Target, a putative diamine N-acetyltransferase from Holdemania: MRFTTIDQHNYRQVCSLSVTPEQSGYLSSAPMILVRAYAFRHQNSEVSVIEEGEDQLGLVMTREAESGSEIILDQFFIDQRFQHRGYGRKAMKLLLQKLRERQVKRIVLCYREADQAAAHLYRSLGFAETGERDEDEILMELIL
Starting binder, a 67-residue minibinder: NRRRNAFDARDSEELKELAPRLLKAIFEAEAAGDEEAADRLQKISKRVAKKDGSFRSRLGRWRVAAN

This is the structural model for those sequences.
């Protein structure tokens, strides 16, 4: 598994990545994630395609917090064709390894309270709830 | 109420039409190293993301789907 940069040659293919219709009610589309990354370029936003072999599995977006010492996992999804195969966990492990190599000390994310699969995944990776919420979303952190 | 609903629906259609054109300009500017275009496109991208609701909130409102 690898993270690949997005450029003028692949962004149209990346825009075809999608989640289930139900998940689309709570998640931005791939085109909107790419626009959002550009909106946050002042926070050093990074968007990567998650790839395995010839398959484009999903997207991951990070940005630096305005405080400057932590990374926000801003957007992360696995394409509906590849869900429930352990690719989400594998991608998260790869992300955390790369952030440790960069000497990042803290990563934060939110997940939708109703998304118990996401909650289970993040707890199994060592994330803990901060006690903060944003509407129906729960904040989690991991000290790296 | 009706104005608010019509505005939301129109914004969604506008975003579907605008995003491909905006992304084309973004990646052309990035490939060219055109920082003036990059600055203009970032400002436009902020407005587009704000209409989508993905830019709003103190925590920066981010969404994650895993598994």
């Amino acid at each position: 598994m690898r993270f690949t940069t997005i450029d003028q040659h692949n962004y149209r293919q990346v825009c075809s990545l999608s989640v289930t219709p139900e998940q689309s009610g709570y998640l931005s589309s791939a085109p909107m994630i790419l626009v959002r990354a550009y909106a946050f370029r002042h926070q050093n936003s990074e968007v990567s395609v998650i790839e395995e072999g010839e398959d484009q599995l999903g997207l991951v977006m990070t940005r630096e917090a305005e405080s400057g010492s932590e990374i926000i996992l801003d957007q992360f999804f696995i394409d509906q064709r590849f869900q429930h195969r352990g690719y989400g966990r594998k991608a998260m492990k790869l992300l955390l390894q790369k952030l440790r190599e960069r000497q990042v000390k803290r990563i934060v994310l939110c997940y939708r309270e109703a998304d118990q699969a996401a909650a289970h995944l993040y707890r199994s990776l060592g994330f803990a709830e901060t006690g903060e919420r944003d509407e129906d979303e729960i904040l989690m952190e991991l000290i790296l | 109420n009706r104005r608010r609903n019509a505005f939301d629906a129109r914004d969604s259609e506008e975003l579907k039409e605008l995003a491909p054109r905006l992304l084309k300009a973004i990646f052309e500017a990035e490939a060219a190293g055109d920082e003036e275009a990059a600055d203009r496109l970032q400002k436009i991208s902020k407005r587009v993301a704000k209409k989508d609701g993905s830019f709003r909130s103190r925590l920066g409102r981010w969404r994650v789907a895993a598994n």

The structures and the outcomes below all come from computation; nothing here has been measured in a lab.

The site on the target is a greasy patch with charged edges. Y11, C15, P31, M32, L34, V35 and Y38, all on helices, form the greasy part. R41 and H42 sit at one edge, and the strand residues R63 and D134 lie further along.

The starting binder covers this patch mainly with two helices. On helix 2, L22, L23, I26 and F27 lie against the greasy residues, while E30 pairs with the target's R41 and hydrogen-bonds to Y38. On helix 3, L41, Q42, S45 and K46 cover Y38 and A39, and V48 meets M32 and V35. A loop and helix 4 reach toward the strands.

Each step tests one or two swaps on the current lead, which changes only when a variant is predicted to bind better.

## Step 1: N1M and R56P

Is binding to the target worse or better with N1M and R56P, both in binder loops?

Result: Neither; predicted binding is about unchanged, and the starting design stays the current lead.

N1 has no steady contact, and M1 only grazes the target's E135. R56 forms a salt bridge with E135, which P56 cannot make. As the prediction hardly moves, that surface charge pair probably contributes little.

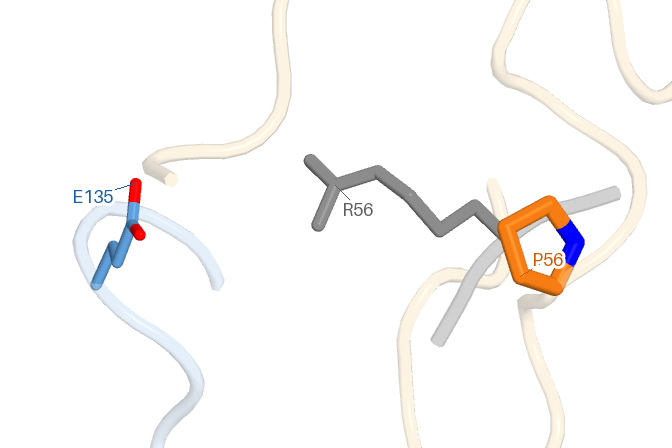
Close-up of R56P near the target's E135, with the old side chain in gray, the new one in orange and the target in blue. Dashes in these pictures mark polar contacts in a single prediction; only those that persist from model to model count as bonds in the text.

## Step 2: P20L

I'm tempted to drop P20L, on helix 2, from the panel. Would that mean missing a better binder?

Result: Yes, keep it; it is predicted to bind better, and L20 joins the current lead.

P20 has no steady contact with the target. L20 rests against C15 and P31, and its neighbors K16 and A19 also meet P31. A likely reason is that leucine adds a greasy side chain where the target is greasy too.

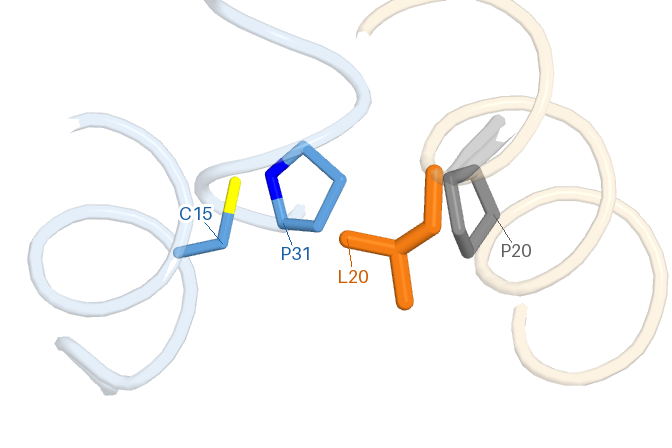
Close-up of P20L beside the target's C15 and P31.

## Step 3: L23V and F27Y

We would like to know, if possible, whether the variant with L23V and F27Y, both on helix 2, should be considered a downgrade from the current lead.

Result: No, essentially a lateral move in the predictions; the current lead stays.

L23 touches Y11, P31, L34 and V35, and the shorter V23 gives up only V35. Y27 keeps every neighbor of F27: I6, D7, Q8 and Y11. Both swaps are mild, one greasy for greasy and one aromatic for aromatic, which may be why little changes.

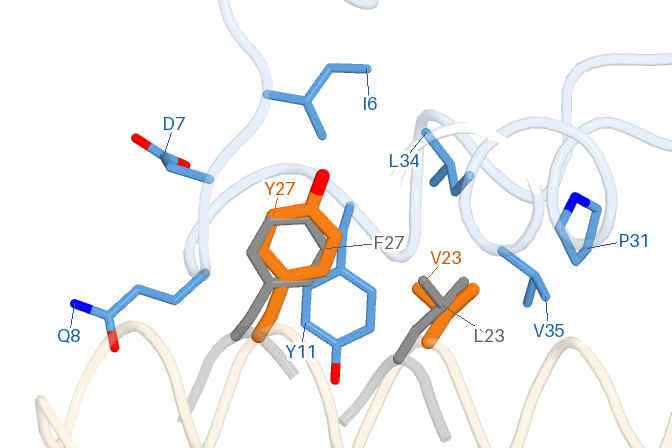
Close-up of L23V and F27Y among the target's I6, D7, Q8, Y11, P31, L34 and V35.

## Step 4: F55H and N67H

Could I trouble you to assess whether F55H and N67H, both in loops, turn this binder into a better or a worse one?

Result: Neither; it is predicted to stay comparable, and the current lead is kept.

F55 only brushes the target's R36, and H55 has no steady contact. N67 shares a backbone-to-backbone hydrogen bond with the target's H84; H67 trades it for contact with Q83 and H84. Neither loop position seems to have much at stake here.

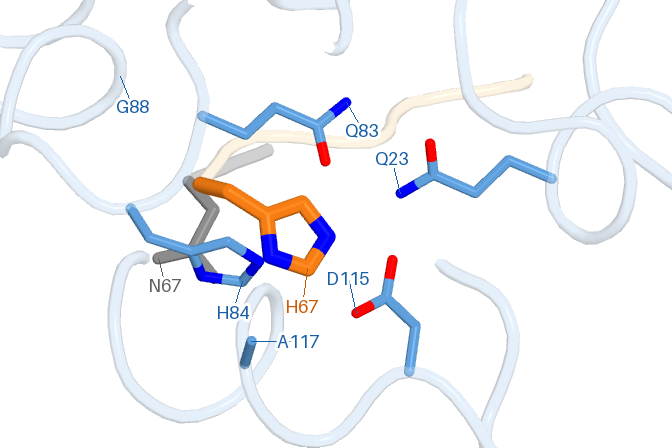
Close-up of N67H near the target's Q83 and H84.

## Step 5: R58F

Is binding to the target worse or better with R58F, at the start of helix 4?

Result: Neither; the predicted binding is about the same, so R58 stays.

R58 makes no steady contact in this lead. F58 lightly meets the target's R63 and I72, while nearby W62 loses its hold on C110. Those changes may simply offset each other.

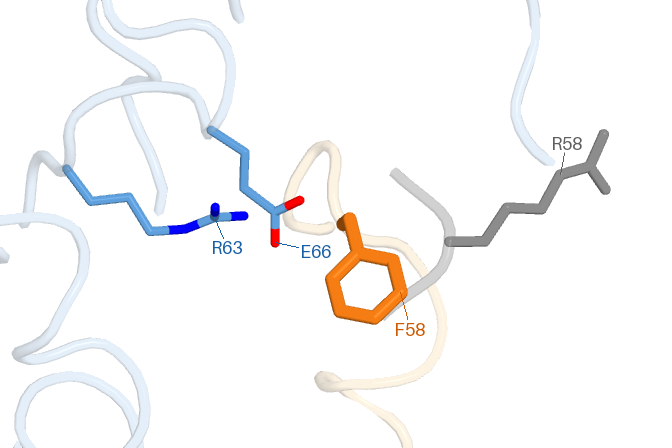
Close-up of R58F near the target's R63 and E66, with the old binder laid onto the new pose.

## Step 6: L22M and I26V

I'm tempted to drop the pair L22M and I26V, on helix 2, from the panel. Would that mean missing a better binder?

Result: No, drop it; binding is predicted to decline, and the current lead stays.

L22 sits firmly on the target's V35, but M22 only skims it. V26 still reaches Y38, as I26 does, though with a smaller side chain. L20 also loses P31. Looser greasy contact is a plausible cause, but the pair was tested together, so neither swap can be blamed alone.

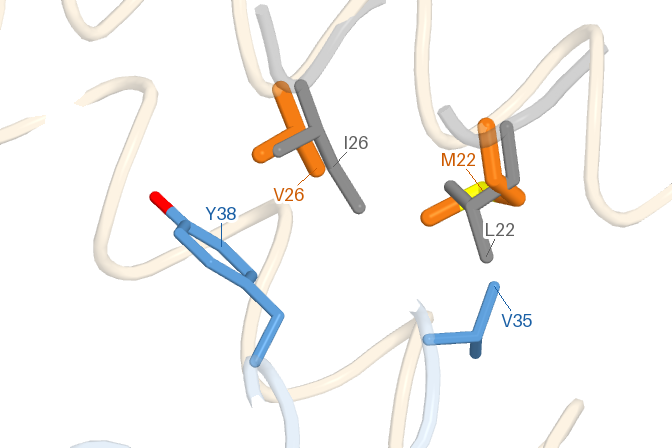
Close-up of L22M and I26V beside the target's V35 and Y38.

## Step 7: K16R

We would like to know, if possible, whether K16R, on helix 2, should be considered a downgrade from the current lead.

Result: No, it is a lateral move as far as the predictions go, and K16 stays.

K16 lies against the target's P31. R16 does the same, and its side chain adds a hydrogen bond to the backbone of C15. Elsewhere, W62 loses a hydrogen bond to the backbone of C110. The positive charge is kept, so a small effect is unsurprising.

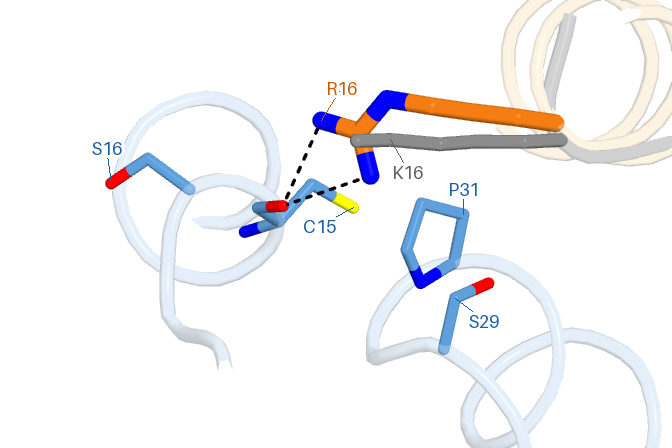
Close-up of K16R near the target's C15, S16, S29 and P31.

## Step 8: S45N

Could I trouble you to assess whether S45N, on helix 3, turns this binder into a better or a worse one?

Result: A worse binder, by prediction; S45 stays in the current lead.

S45 nestles against the target's Y38 and A39. N45 gains a side-chain hydrogen bond to the backbone of V35 but leaves A39. Around it, L22 loses V35, and Q42 loses both A39 and its hydrogen bond to H42. The larger asparagine may disturb a close fit, and one new hydrogen bond does not make up for it.

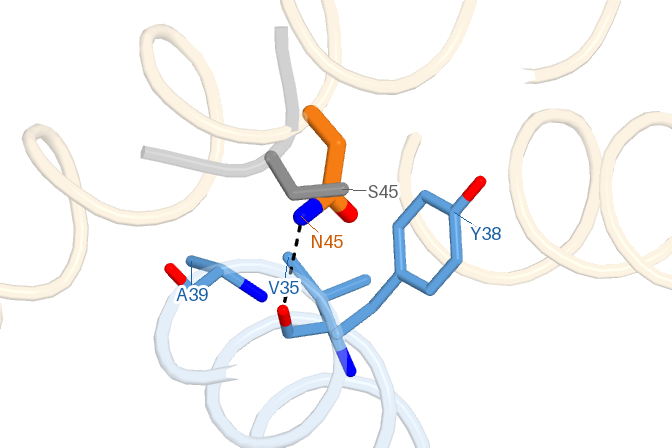
Close-up of S45N beside the target's V35, Y38 and A39.

## Step 9: W62K and N67Q

Is binding to the target worse or better with W62K, on helix 4, and N67Q, in the end loop?

Result: Neither; predicted binding is about level, and the current lead is unchanged.

W62 touches L109 and C110 and hydrogen-bonds to the backbone of C110, while K62 has no steady contact. Q67 likewise loses N67's backbone link to H84. So much lost contact for so little change suggests that this end of the interface is weakly held in this lead.

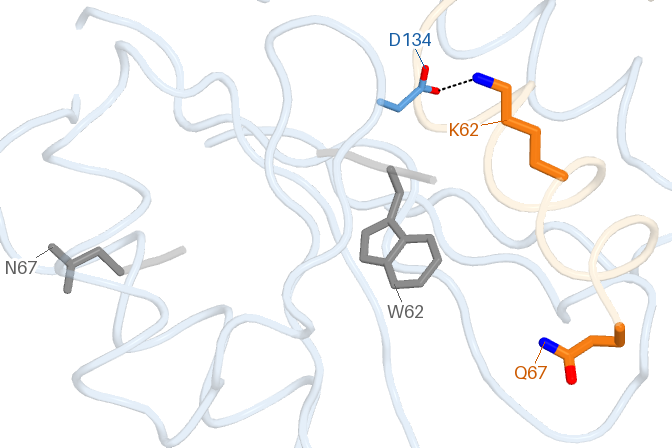
Close-up of W62K and N67Q near the target's D134, with the old binder laid onto the new pose.

## Step 10: S45A

I'm tempted to drop S45A, on helix 3, from the panel. Would that mean missing a better binder?

Result: No, it is predicted to bind about the same, and S45 stays.

A45 keeps both of S45's neighbors on the target, Y38 and A39. Unlike asparagine in step 8, alanine is small. The serine's hydroxyl therefore seems dispensable, while a small side chain seems to suit the spot.

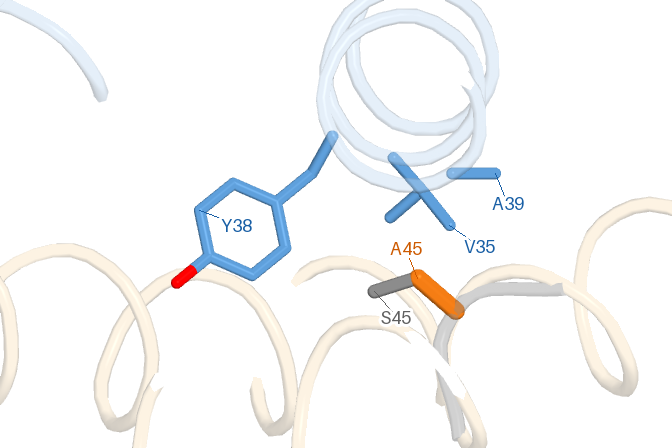
Close-up of S45A beside the target's V35, Y38 and A39.

## Step 11: R63Y and V64Y

We would like to know, if possible, whether the variant with R63Y and V64Y, both on helix 4, should be considered a downgrade from the current lead.

Result: No, an upgrade in the predictions; both tyrosines join the current lead.

R63 touches the target's Y26 and L27 and hydrogen-bonds to the backbone of Y26, and V64 sits on F76. The new Y63 only grazes D74 and E137, while Y64 lightly meets a wide group that includes L27, L73 and F76. Elsewhere, R10 gains a backbone-to-backbone hydrogen bond with S24, and D11 reaches M32. These contacts don't clearly explain the gain, and the two swaps can't be separated.

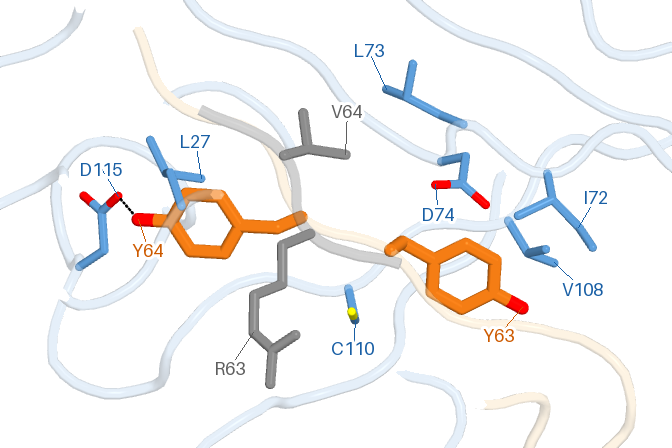
Close-up of R63Y and V64Y near the target's L27, L73, D74 and C110, with the old binder laid onto the new pose.

## Step 12: R58F again

Could I trouble you to assess whether R58F, now tried beside the two tyrosines, turns this binder into a better or a worse one?

Result: Neither; it is predicted to stay comparable, as in step 5, and R58 remains.

R58 merely brushes the target's D134. F58 makes a backbone hydrogen bond to the target's R63, and L59 now meets C110. With so little contact from R58 to begin with, there is probably little to lose.

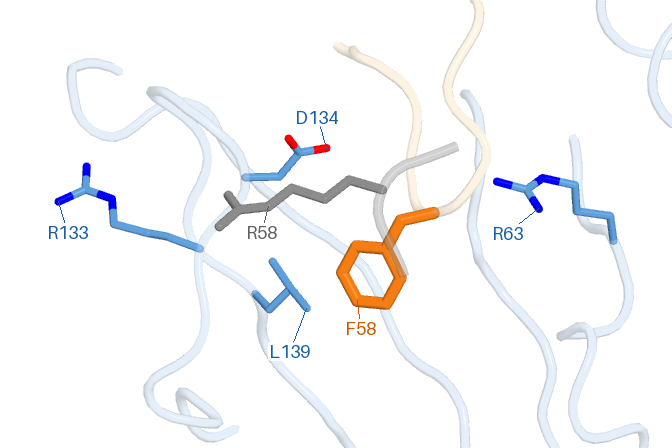
Close-up of R58F near the target's R63, R133, D134 and L139.

## Step 13: F27L and V48W

Is binding to the target worse or better with F27L, on helix 2, and V48W, on helix 3?

Result: Worse, and by a large margin in the predictions; the current lead stays.

L27 keeps D7, Q8 and Y11 but loses I6. W48 keeps M32 but loses V35, and nearby L41 and Q42 let go of Y38 and A39. Tryptophan is much bulkier than valine and may not fit, though the loss of the aromatic ring at 27 could matter as well. The pair leaves that open.

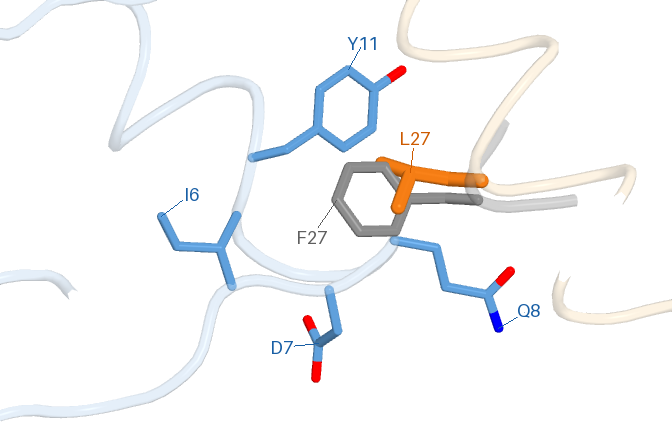
Close-up of F27L among the target's I6, D7, Q8 and Y11.

## Step 14: L23Q and F27K

I'm tempted to drop the pair L23Q and F27K, on helix 2, from the panel. Would that mean missing a better binder?

Result: No, drop it; predicted binding falls sharply, and the current lead stays.

L23 and F27 cover Y11 together, with P31, L34 and V35 on one side and I6, D7 and Q8 on the other. With Q23 and K27, the model no longer places the binder reliably, so their contacts can't be read. Putting polar and charged groups on a greasy surface is the likely problem, in contrast to the mild swaps of step 3.

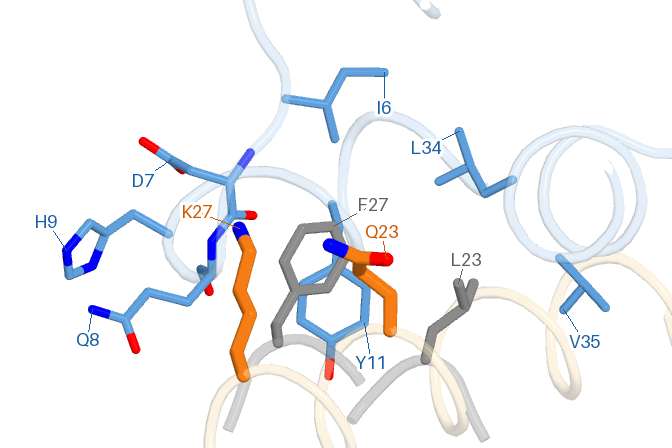
Close-up of L23Q and F27K near the target's Y11, L34 and V35, with the variant laid onto the earlier design's pose.

## Step 15: E30F and L41V

We would like to know, if possible, whether the variant with E30F, on helix 2, and L41V, on helix 3, should be considered a downgrade from the current lead.

Result: Yes, a steep downgrade by prediction; E30 and L41 stay.

E30 and L41 both lie against the target's Y38. F30 still does, and touches R41 too, while V41 keeps Y38. Nearby, Q42 loses A39 and H42, and S45 loses Y38. Phenylalanine removes a negative charge close to the positive R41, which may be costly, but the smaller V41 could share the blame.

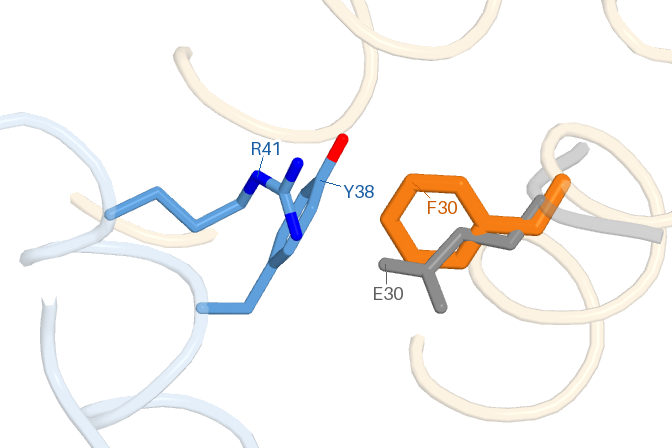
Close-up of E30F beside the target's Y38 and R41.

## Step 16: L41R and K46R

Could I trouble you to assess whether L41R and K46R, both on helix 3, turn this binder into a better or a worse one?

Result: A much worse binder, according to the predictions; the current lead stays.

R41 on the binder still touches Y38, and R46 keeps A39 while adding side-chain hydrogen bonds to H42 and the backbone of A39. Even so, the whole pose shifts. K46R preserves the charge, so the charge that L41R brings to a greasy spot is the likelier culprit, though the pair doesn't prove it.

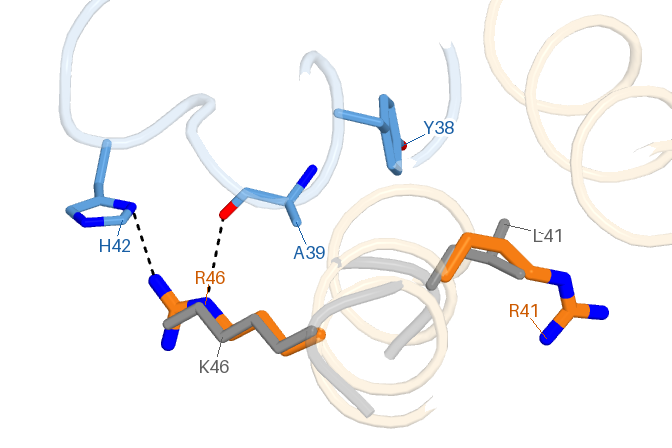
Close-up of L41R and K46R near the target's Y38, A39 and H42.

## Step 17: S45A again

Is binding to the target worse or better with S45A, retried on helix 3 of the newer lead?

Result: Neither; predicted binding is about unchanged, and S45 stays.

As in step 10, A45 keeps S45's contacts with Y38 and A39. Nearby, A38 gains a backbone hydrogen bond to Y38. The small side chain again seems to be what counts.

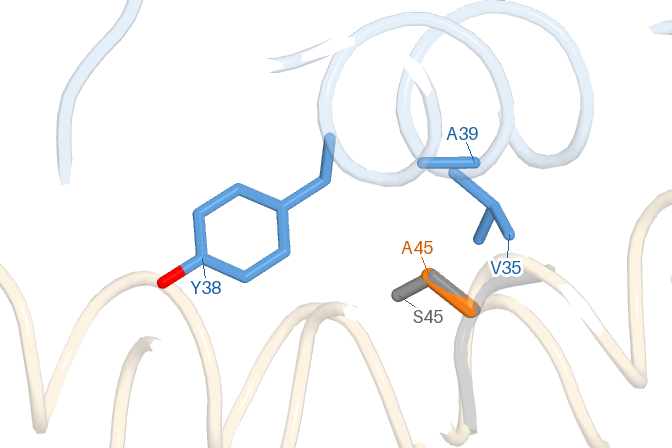
Close-up of S45A beside the target's V35, Y38 and A39 in the newer lead.

## Step 18: R56P and G60D

I'm tempted to drop the pair R56P, in the loop, and G60D, on helix 4, from the panel. Would that mean missing a better binder?

Result: Yes, keep it; it is predicted to bind better, and both swaps join the current lead.

R56 only skims R36 and D134, and P56 has no steady contact. G60 barely meets the target's R63, whereas D60 forms a salt bridge with it and rests on F40, despite lying near the like-charged E66. The pose also shifts. The new charge pair is a plausible reason, and R56P made little difference in step 1, but that was alongside another swap and in an earlier lead.

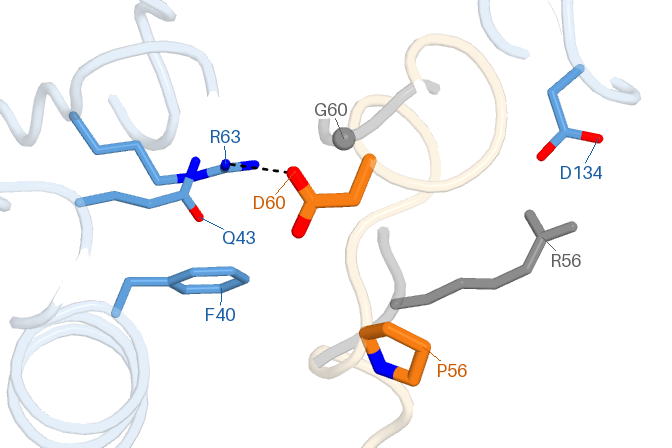
Close-up of R56P and G60D near the target's F40, Q43, R63 and D134.

## Step 19: D8R and Y63M

We would like to know, if possible, whether the variant with D8R, in a loop, and Y63M, on helix 4, should be considered a downgrade from the current lead.

Result: No, essentially a lateral move in the predictions; the current lead stands.

D8 and R8 both just graze the target's G25. Y63 touches E66 and hydrogen-bonds to the backbone of S67, while M63 gives up both and meets V108 instead. The new greasy contact may offset the lost polar one.

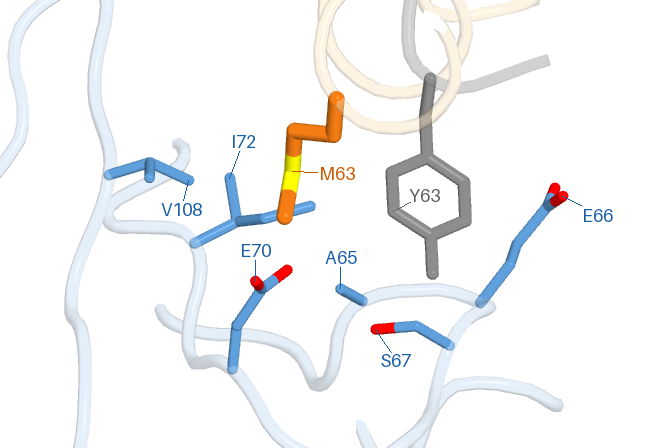
Close-up of Y63M near the target's E66, S67 and V108.

## The best design and what this target wants

The overall best is the design from step 18, which carries P20L, R56P, G60D, R63Y and V64Y. It is predicted to bind far better than the starting binder.

Final binder: NRRRNAFDARDSEELKELALRLLKAIFEAEAAGDEEAADRLQKISKRVAKKDGSFPSRLDRWYYAAN

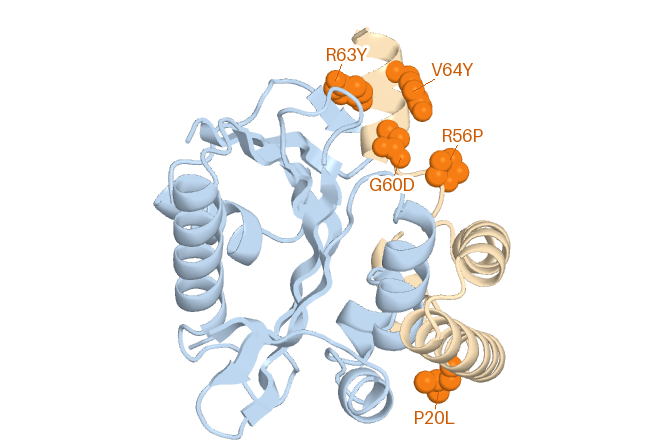
The whole final complex, with the target in pale blue, the binder in pale orange and the side chains that differ from the start as orange spheres.

The predictions favor a greasy helix 2 against Y11, C15, P31, L34, V35 and Y38. Leucine suits position 20. Position 23 accepts leucine or valine, and position 27 accepts phenylalanine or tyrosine; polar or charged side chains at both together are best avoided. L22 and I26 are worth keeping, since trimming and loosening them together is predicted to hurt.

On helix 3, position 45 favors a small side chain, serine or alanine, over asparagine. L41 and V48 are best left greasy and modest in size, although the swaps there were only tried in pairs. E30 is worth keeping near the target's R41, with the same caution.

Toward the strands, an acid at position 60 appears to suit the target's R63, and tyrosines at 63 and 64 came with a gain that the contacts don't fully explain. Y63 itself can become methionine, alongside D8R, with little predicted change. R58 tolerated phenylalanine twice, but both tests came before the last shift in pose. In the final model it forms a salt bridge with D134, so it deserves a fresh test before anyone treats it as free to change.